The surface we are looking at is a short stretch of helix, the basic residues at its start, and a neighboring loop. It belongs to an Acidobacteriota bacterium's transcription regulator PadR N-terminal domain-containing protein, and an antibody Fv covers it. Every structure here is computed, and every verdict on binding comes from a prediction that scores the interface, not from a measurement.

Here is the target: MCKIERVPAPHRIPTLPPKEALILDLLVREPALYGLQLVAASKGRLKRGTVYVTLGRMEEKGYISSRLEDAPPEAGGLPRRIYEPTAFGRRVLDAWTHVARRLSPEFAR

And the starting design: VH: QVQLVQSGAEVKKPGASVKVSCKASGYTFTSYNINWVRQAPGQGLEWMGEILIVEGLTYYDEKFQGRVTMTRDTSISTAYMELSRLRSDDTAVYYCARAYEEGGGSFDYWGQGTTVTVSS VL: DIQMTQSPSFLSASVGDRVTITCRASQSVDIILAWYQQKPEKAPKRLIYKASTLESGVPSRFSGSGSGTEFTLTISSLQPEDFATYYCQQVDDDPFTFGQGTKLEIK

Predicted structure:
């Protein structure tokens, strides 16, 4: 199925705060993670309380999507909610990464 | 109805250990985490640690590291906190509290508290 | 560790007064801040979570605001049953530290 990402209006640029950029980067590298896995993968740059609030904001913005995992963990309990980047989220990350590289002469290659 | 029911009061001598239980009911035990908080007489609330019920992982405040052990038994929906090498300044009320990680992680339901008195 | 500092530590006020308690974090905790009320001989009760979300069943005279490092709990019209000690707590990064508490006495 081909999805067409909605392009924002020219005068309204999607925002990408640092923690959202970090989460997108982590999910692009390894999709299908839940919040505590993102905290662990961030090596201290994401905090446990903030990660779920940030994921909620990102899902509302359309940067990521979530689903319950197909099977519950072996130890029992409810299936965990796992997150993946959307096509729009990947484009937002790419756009803002490009801006950062253009503004940093040390990384202009 | 969500409830956390703790074991009864304990009187201990210095050097002993105490194990407090926290029996959960009215919710899916494995969907939430359990935190332990203590309060010395006339004092404020002091976070001791957390156990992630599904994973079994524990996080302890540094001051209790080496003396505290938090465990759970999912078959009976019960969490435990054991504090060893008790001192008189461990005299306090010990609470268990439930936290929903995806809801911000603060404590929506608390046990009634277990008084532990350490005296010679 | 993130230190939480409440002010004032003690507050005396009359029924009907507007009361404000502040809580400051030593580093940003975003909105991952809760407020608890504790009456003598009782377990704490959560009033507010995520800085400003009112817990179900808590009277609307209670409200919370703030983000980052500065937070407030406001009681818009103090009632006799509001005599208690109030605690803020950050749950952004372990250890999940509490403020030292604010004891509110009704004149």
């Amino acid at each position: 199925m081909c999805k067409i990402e909605r392009v924002p209006a020219p005068h309204r640029i999607p925002t990408l705060p640092p923690k959202e950029a970090l989460i997108l980067d982590l999910l692009v590298r390894e999709p299908a993670l839940y919040g505590l896995q993102l905290v662990a993968a961030s090596k201290g740059r994401l905090k446990r309380g903030t990660v779920y609030v940030t994921l909620g904001r990102m899902e509302e913005k359309g940067y990521i999507s979530s689903r319950l995992e197909d099977a519950p963990p072996e130890a029992g309990g409810l299936p965990r909610r796992i997150y993946e980047p959307t096509a729009f989220g990947r484009r937002v990350l790419d756009a803002w990464t490009h801006v950062a590289r253009r503004l940093s002469p040390e990384f202009a290659r | 109805q969500v409830q956390l029911v703790q074991s009864g009061a304990e009187v201990k001598k210095p050097g002993a250990s105490v194990k407090v239980s926290c029996k959960a009911s009215g919710y899916t035990f494995t969907s939430y985490n359990i935190n332990w908080v203590r309060q010395a007489p006339g004092q404020g609330l002091e976070w001791m640690g957390e156990i992630l019920i599904v994973e079994g992982l524990t996080y302890y405040d540094e001051k209790f590291q080496g003396r505290v052990t938090m465990t759970r038994d999912t078959s009976i929906s019960t969490a435990y906190m054991e504090l060893s090498r008790l001192r008189s300044d461990d005299t306090a009320v010990y609470y268990c509290a439930r936290a929903y990680e995806e809801g911000g992680g603060s404590f929506d339901y608390w046990g009634q508290g277990t008084t532990v008195t350490v005296s010679s | 560790d993130i230190q939480m500092t409440q002010s004032p530590s003690f507050l005396s006020a009359s029924v009907g007064d507007r009361v404000t308690i502040t809580c400051r974090a030593s580093q940003s905790v975003d909105i991952i801040l809760a407020w608890y009320q504790q009456k003598p001989e009782k377990a704490p009760k959560r009033l507010i979570y995520k800085a400003s979300t009112l817990e179900s069943g808590v009277p609307s005279r209670f409200s919370g605001s703030g983000s980052g490092t500065e937070f407030t709990l406001t009681i818009s019209s103090l009632q006799p049953e509001d005599f208690a000690t109030y605690y803020c707590q950050q749950v952004d990064d372990d250890p999940f530290t509490f403020g030292q508490g604010t004891k509110l006495e009704i004149k």

HC and LC mark the antibody's heavy and light chains, each numbered sequentially; residues without a prefix are the target's. At the outset, LC D92 hydrogen bonds to R48, G49 and T50, while LC I31 and LC I32 rest against V53. HC E50 and HC E101 form salt bridges with R48, and LC D30 with R57. HC T30 and HC S31 meet the loop at G77 and L78.

We begin with HC G105L, which scores about level with the start, so it is not kept. The glycine, in CDR-H3, has no lasting contact, whereas leucine reaches R48. The pose shifts, bringing HC Y59 against R48 too, but HC E101 loses its salt bridge there. The gains and the loss may simply cancel.

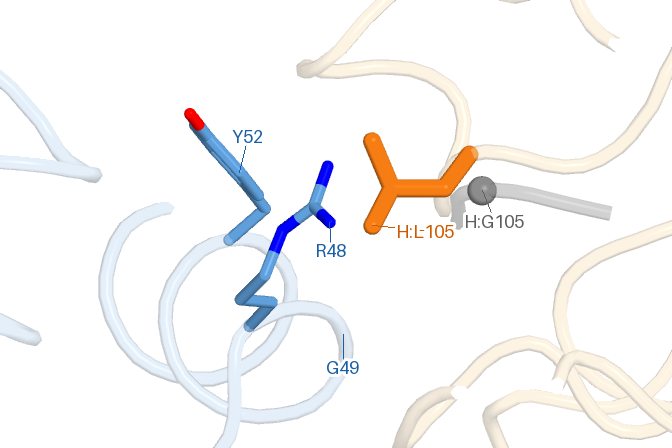
HC G105L beside R48, G49 and Y52, with the old residue in gray, the new one in orange and the target's residues in blue. Here and below, any dashes link polar atoms that lie close in one sampled model; some don't hold up in repeat predictions, and the text doesn't count them.

Pair HC E102M with LC D30L, and the variant is predicted to bind more weakly. HC E102 had been touching Y52, and LC D30 touching T50 while pairing with R57. The variant cannot be placed reliably on the target. Removing two acids near a basic surface is a plausible cost, though we cannot apportion it.

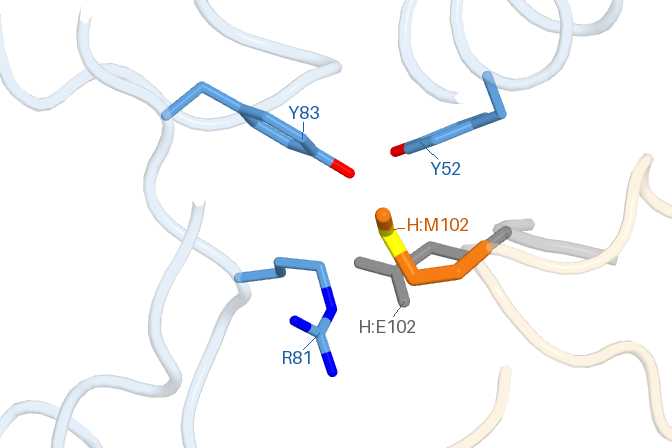
HC E102M with target residues Y52, R81 and Y83.

LC D93Y, in CDR-L3, scores below the start. The aspartate lies against K47, and no dependable arrangement emerges for the tyrosine. A small acid probably suits that lysine better than a bulky neutral ring does.

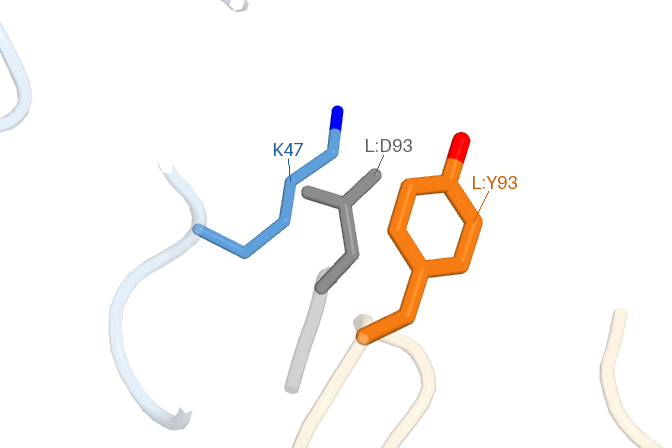
LC D93Y next to the target's K47.

Now take LC I32V, in CDR-L1, which is expected to enhance affinity and becomes the best design so far. Isoleucine touches G49, T50 and V53; valine, one carbon smaller, keeps only G49. Why might less contact help? Glycine lets a partner come very close to the helix, and a smaller side chain may fit that approach more comfortably.

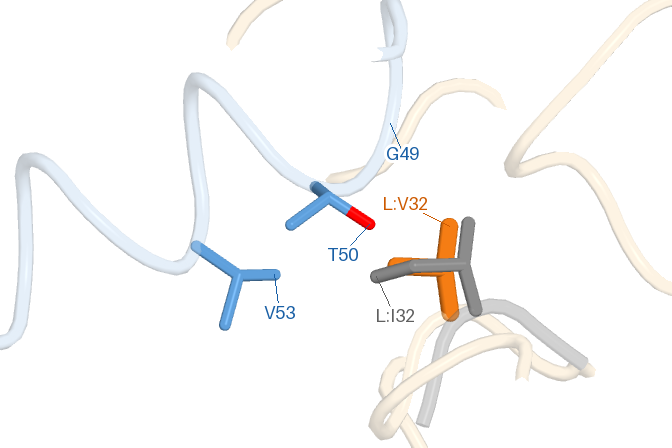
LC I32V with target residues G49, T50 and V53.

On that background, HC V54A with HC E102K is inferior by the score. HC V54 only grazes P73, A75 and R80, while the alanine settles against L78. At HC 102, contact with Y52 gives way to a salt bridge with E59, but the lysine also lies against the positive R81. That repulsion, or the smaller side chain in CDR-H2, may outweigh the gains, which include new light-chain contacts with V53.

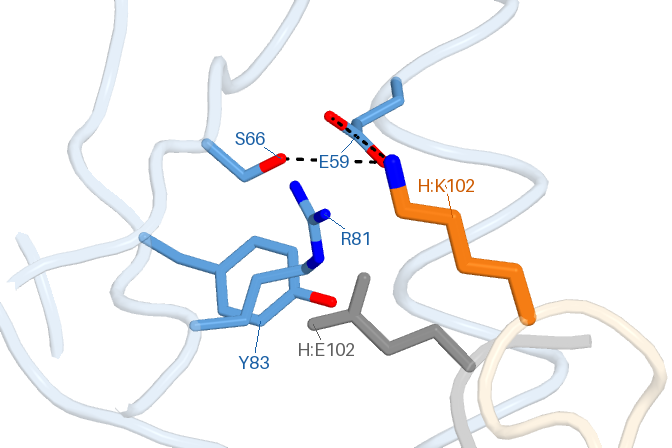
HC E102K among E59, S66, R81 and Y83, with the old binder laid onto the new pose.

The replacement LC V32L is expected to reduce affinity sharply. Valine sits against G49; with leucine, the complex has no trustworthy model. Leucine is the size of the original isoleucine but branches farther from the backbone. Taken together, the three residues suggest a tight space where both size and shape matter.

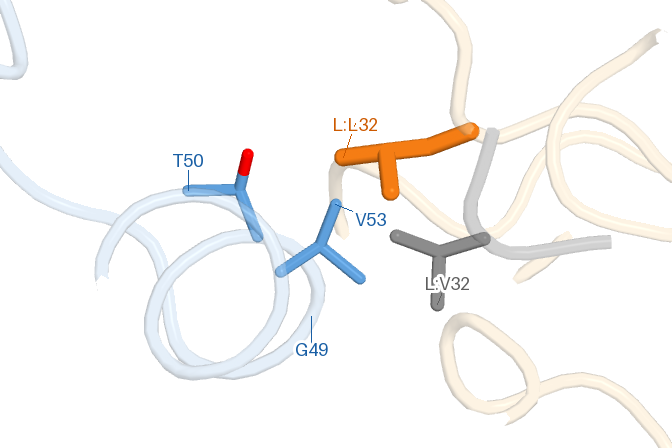
LC V32L shown with the target's G49, T50 and V53.

HC E102D together with LC I31L scores far below the best design so far. The original residues touch Y52 and V53 respectively, and where their replacements would sit is uncertain. Both changes look conservative, yet one shortens an acid and the other moves a branch point, and either could spoil a close fit.

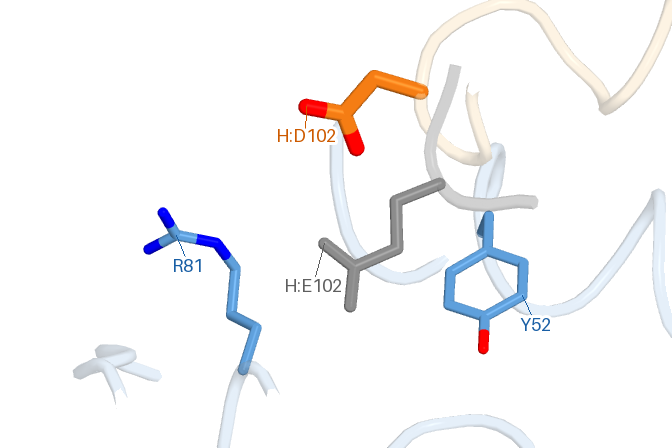
HC E102D near target residues Y52 and R81.

Next come HC E101K and HC G105L, a pair predicted to bind more tightly, so we carry both forward. The glutamate had paired with R48 and touched Y52; the lysine instead hydrogen bonds to the backbone of L78. HC L105, like the glycine, has no persistent contact here. Meanwhile R48 gains HC Y59 as a neighbor and LC D94 as a salt-bridge partner, which may make up for the missing acid. Leucine alone made little difference earlier, hinting that the benefit needs the lysine, by itself or in combination.

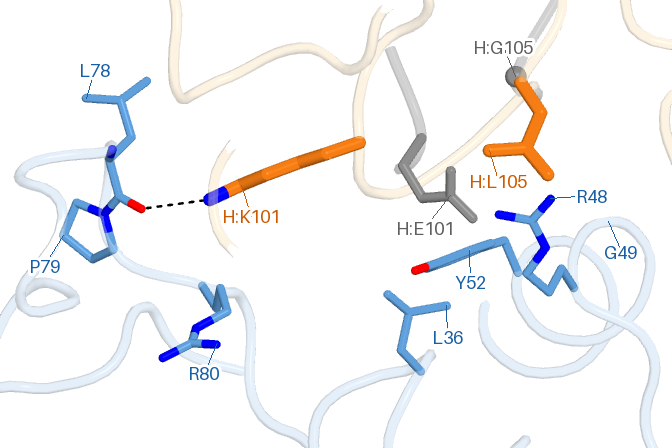
HC E101K and HC G105L with target residues including R48, Y52 and L78.

Combining HC S31R with LC F96L gives a variant that is inferior by the score. The serine touched L78 and the phenylalanine lay against R48, and neither replacement holds a contact. LC D93 also loses a salt bridge with K47. Giving up contact at both the loop and the helix probably accounts for the decline.

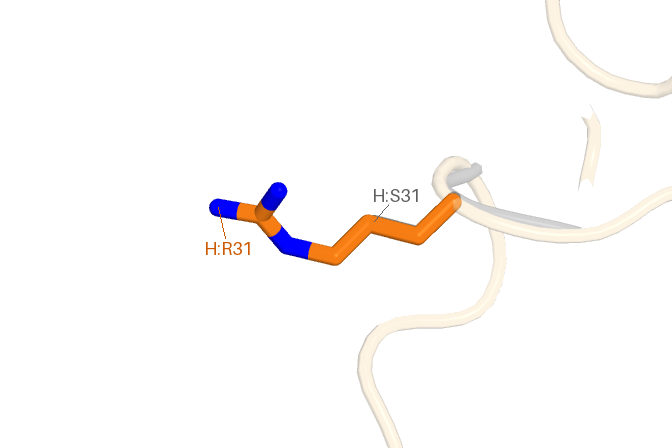
HC S31R, with the old binder laid onto the new pose and no target residue near enough to draw.

In CDR-H1, HC T30A with HC S31E scores above the best design so far and takes its place. Threonine had touched G77 and hydrogen bonded to its backbone; alanine rests on L78, which the glutamate also touches, as serine did. Elsewhere HC E102 loses contact with R81. These contacts do not explain the gain, although extra negative charge might suit a basic neighborhood.

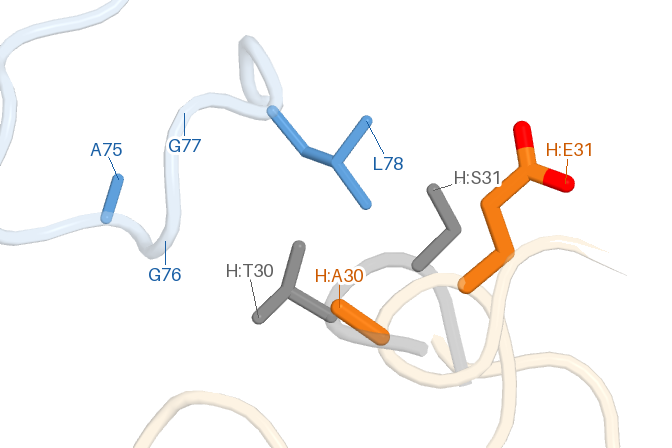
HC T30A and HC S31E beside the target's A75, G76, G77 and L78.

Adding HC G56N and HC E102K yields a design that is superior by the score, and both stay. HC 56 has no stable contact before or after. The lysine has none either, giving up the glutamate's contact with Y52 and hydrogen bond to the R81 backbone. But the pose shifts: HC V54 now meets L78 and R80, and HC E55 meets L36, while light-chain salt bridges to R57, K47 and R48 disappear. The new packing may be what pays. Recall that this same lysine scored poorly alongside HC V54A, so its value seems to depend on context.

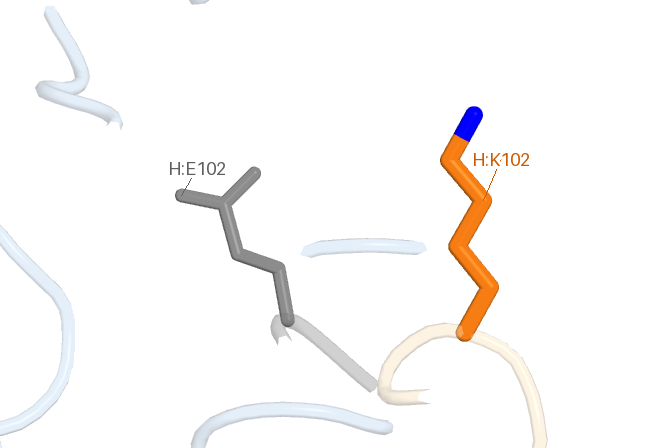
HC E102K, with the old binder superimposed on the new pose and no target residue within drawing range.

With HC E50Y and LC D30Y, the antibody is predicted to bind much more weakly. In the current pose, HC E50 pairs with R48 and LC D30 with K19. Tyrosine can preserve neither salt bridge, and the variant finds no convincing placement. Lost charge and added bulk are both reasonable suspects.

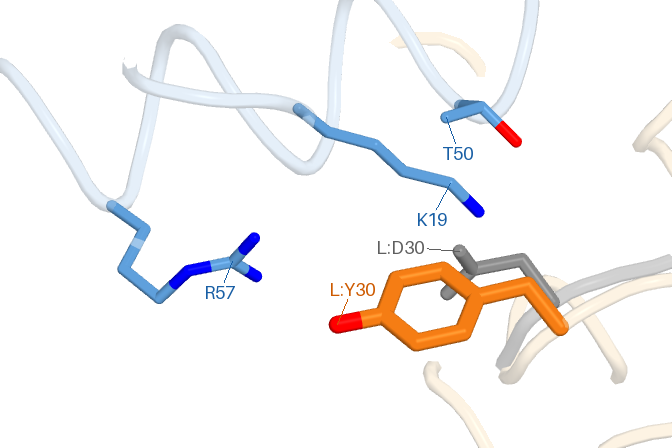
LC D30Y with K19, T50 and R57, the variant laid onto the earlier design's pose.

LC I31F, on its own, is far inferior by the score. Isoleucine rests on V53, whereas phenylalanine holds no consistent contact. LC V32 picks up T50 and LC D94 regains its salt bridge to R48, evidently without compensating. The site seems to call for a compact aliphatic shape, beyond mere hydrophobicity.

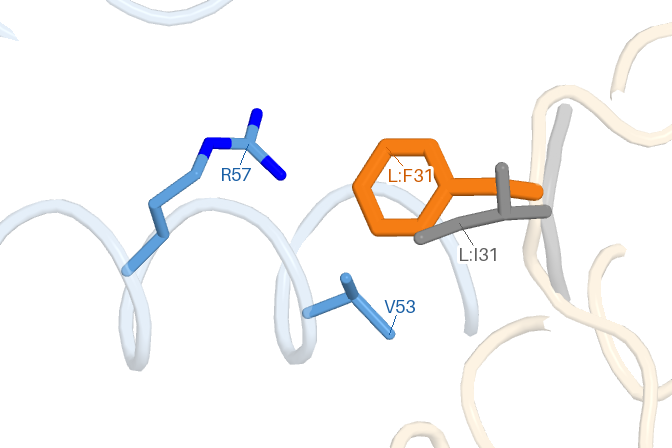
LC I31F near the target's V53 and R57.

Back in CDR-H3, HC G104N with HC L105F is expected to reduce affinity greatly. The glycine skims V53, and asparagine finds no partner. HC L105 by now lies against R48, G49 and Y52, and phenylalanine keeps only the latter two. The pose moves, separating HC V54 from R80 and HC K101 from Y52, and switching LC D30 from K19 to R57. Extra bulk at either position may be displacing the antibody.

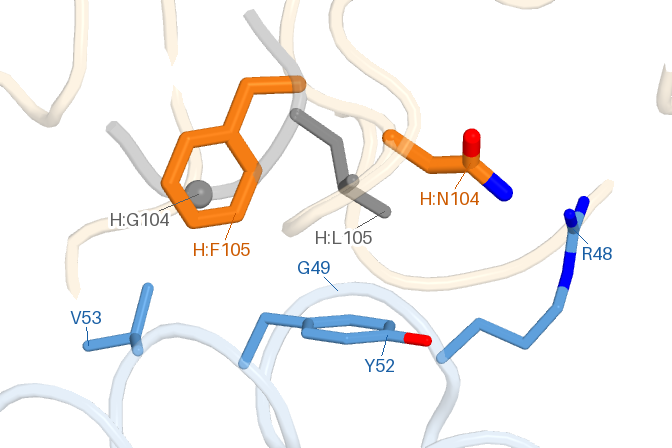
HC L105F and HC G104N with target residues R48, G49, Y52 and V53.

The variant carrying HC K101Y and HC L105G scores far below the best design so far. Tyrosine retains the lysine's current contact with Y52 and adds a hydrogen bond to R81. Glycine loses all the leucine's contacts, although LC F96 comes against R48. Emptying that space is a plausible explanation, but the tyrosine could share the blame.

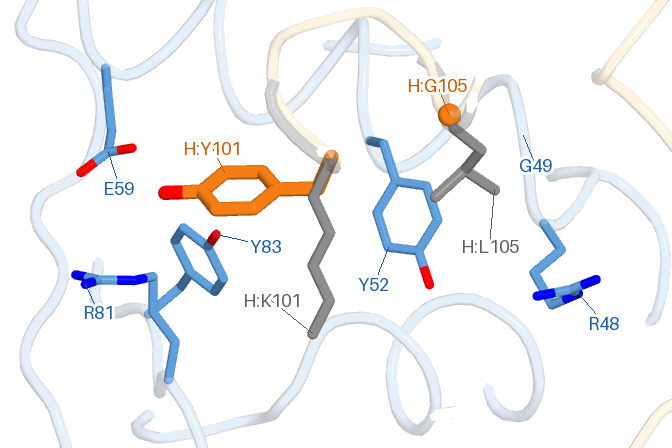
HC K101Y and HC L105G with target residues including R48, G49, Y52 and R81.

HC E31M plus LC D92N is predicted to bind more weakly. The glutamate only brushes R81, and methionine makes no lasting contact. Asparagine preserves the aspartate's contact with K47 and its hydrogen bonds to R48, G49 and T50, and LC D93 even regains a salt bridge to K47. The contacts offer no clear reason; removing two negative charges may weaken longer-range attraction.

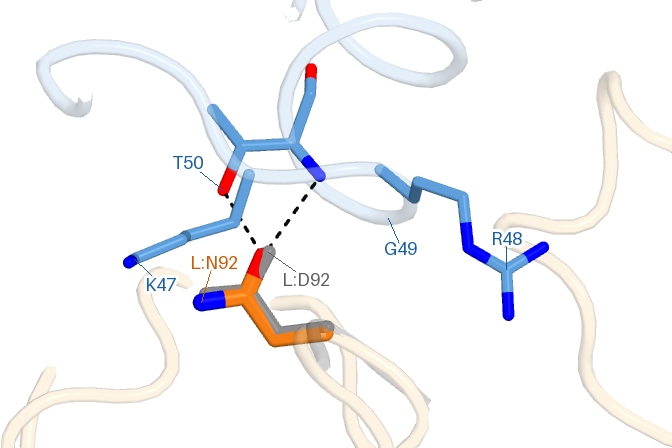
LC D92N alongside the target's K47, R48, G49 and T50.

The best design overall therefore carries LC I32V with HC T30A, HC S31E, HC G56N, HC E101K, HC E102K and HC G105L. Its interface is modelled with confidence, and it is predicted to bind far more tightly than the start.

Here is its sequence: VH: QVQLVQSGAEVKKPGASVKVSCKASGYTFAEYNINWVRQAPGQGLEWMGEILIVENLTYYDEKFQGRVTMTRDTSISTAYMELSRLRSDDTAVYYCARAYKKGGLSFDYWGQGTTVTVSS VL: DIQMTQSPSFLSASVGDRVTITCRASQSVDIVLAWYQQKPEKAPKRLIYKASTLESGVPSRFSGSGSGTEFTLTISSLQPEDFATYYCQQVDDDPFTFGQGTKLEIK

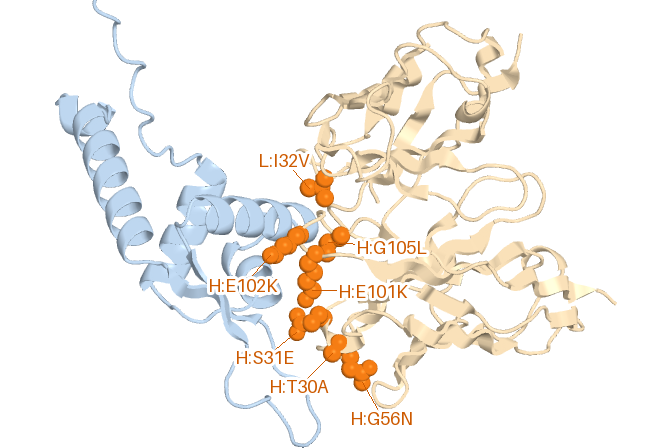
The whole final complex, with the target in pale blue, the binder in pale orange and side chains that differ from the start as orange spheres.

So what does this target want? Over G49, Y52 and V53, the predictions favor closely fitted aliphatic side chains: isoleucine at LC 31, valine at LC 32 and, in the final pose, leucine at HC 105. Around them they favor keeping acids, with HC E50 facing R48, LC D30 facing K19, LC D93 beside K47, and LC D92 hydrogen bonding to the start of the helix. HC V54 supplies a small hydrophobic contact with L78 and R80, and its CDR-H2 neighbors cover L36. More acid is not always preferred, since the best design has lysines at HC 101 and HC 102, each introduced with a partner.

The clearest things to avoid, because they were tested singly, are leucine at LC 32, phenylalanine at LC 31 and tyrosine at LC 93. With the caution that paired replacements deserve, the predictions also argue against neutralizing the surrounding acids, crowding HC 104 and HC 105, or stripping away the HC 105 side chain once it rests on the helix.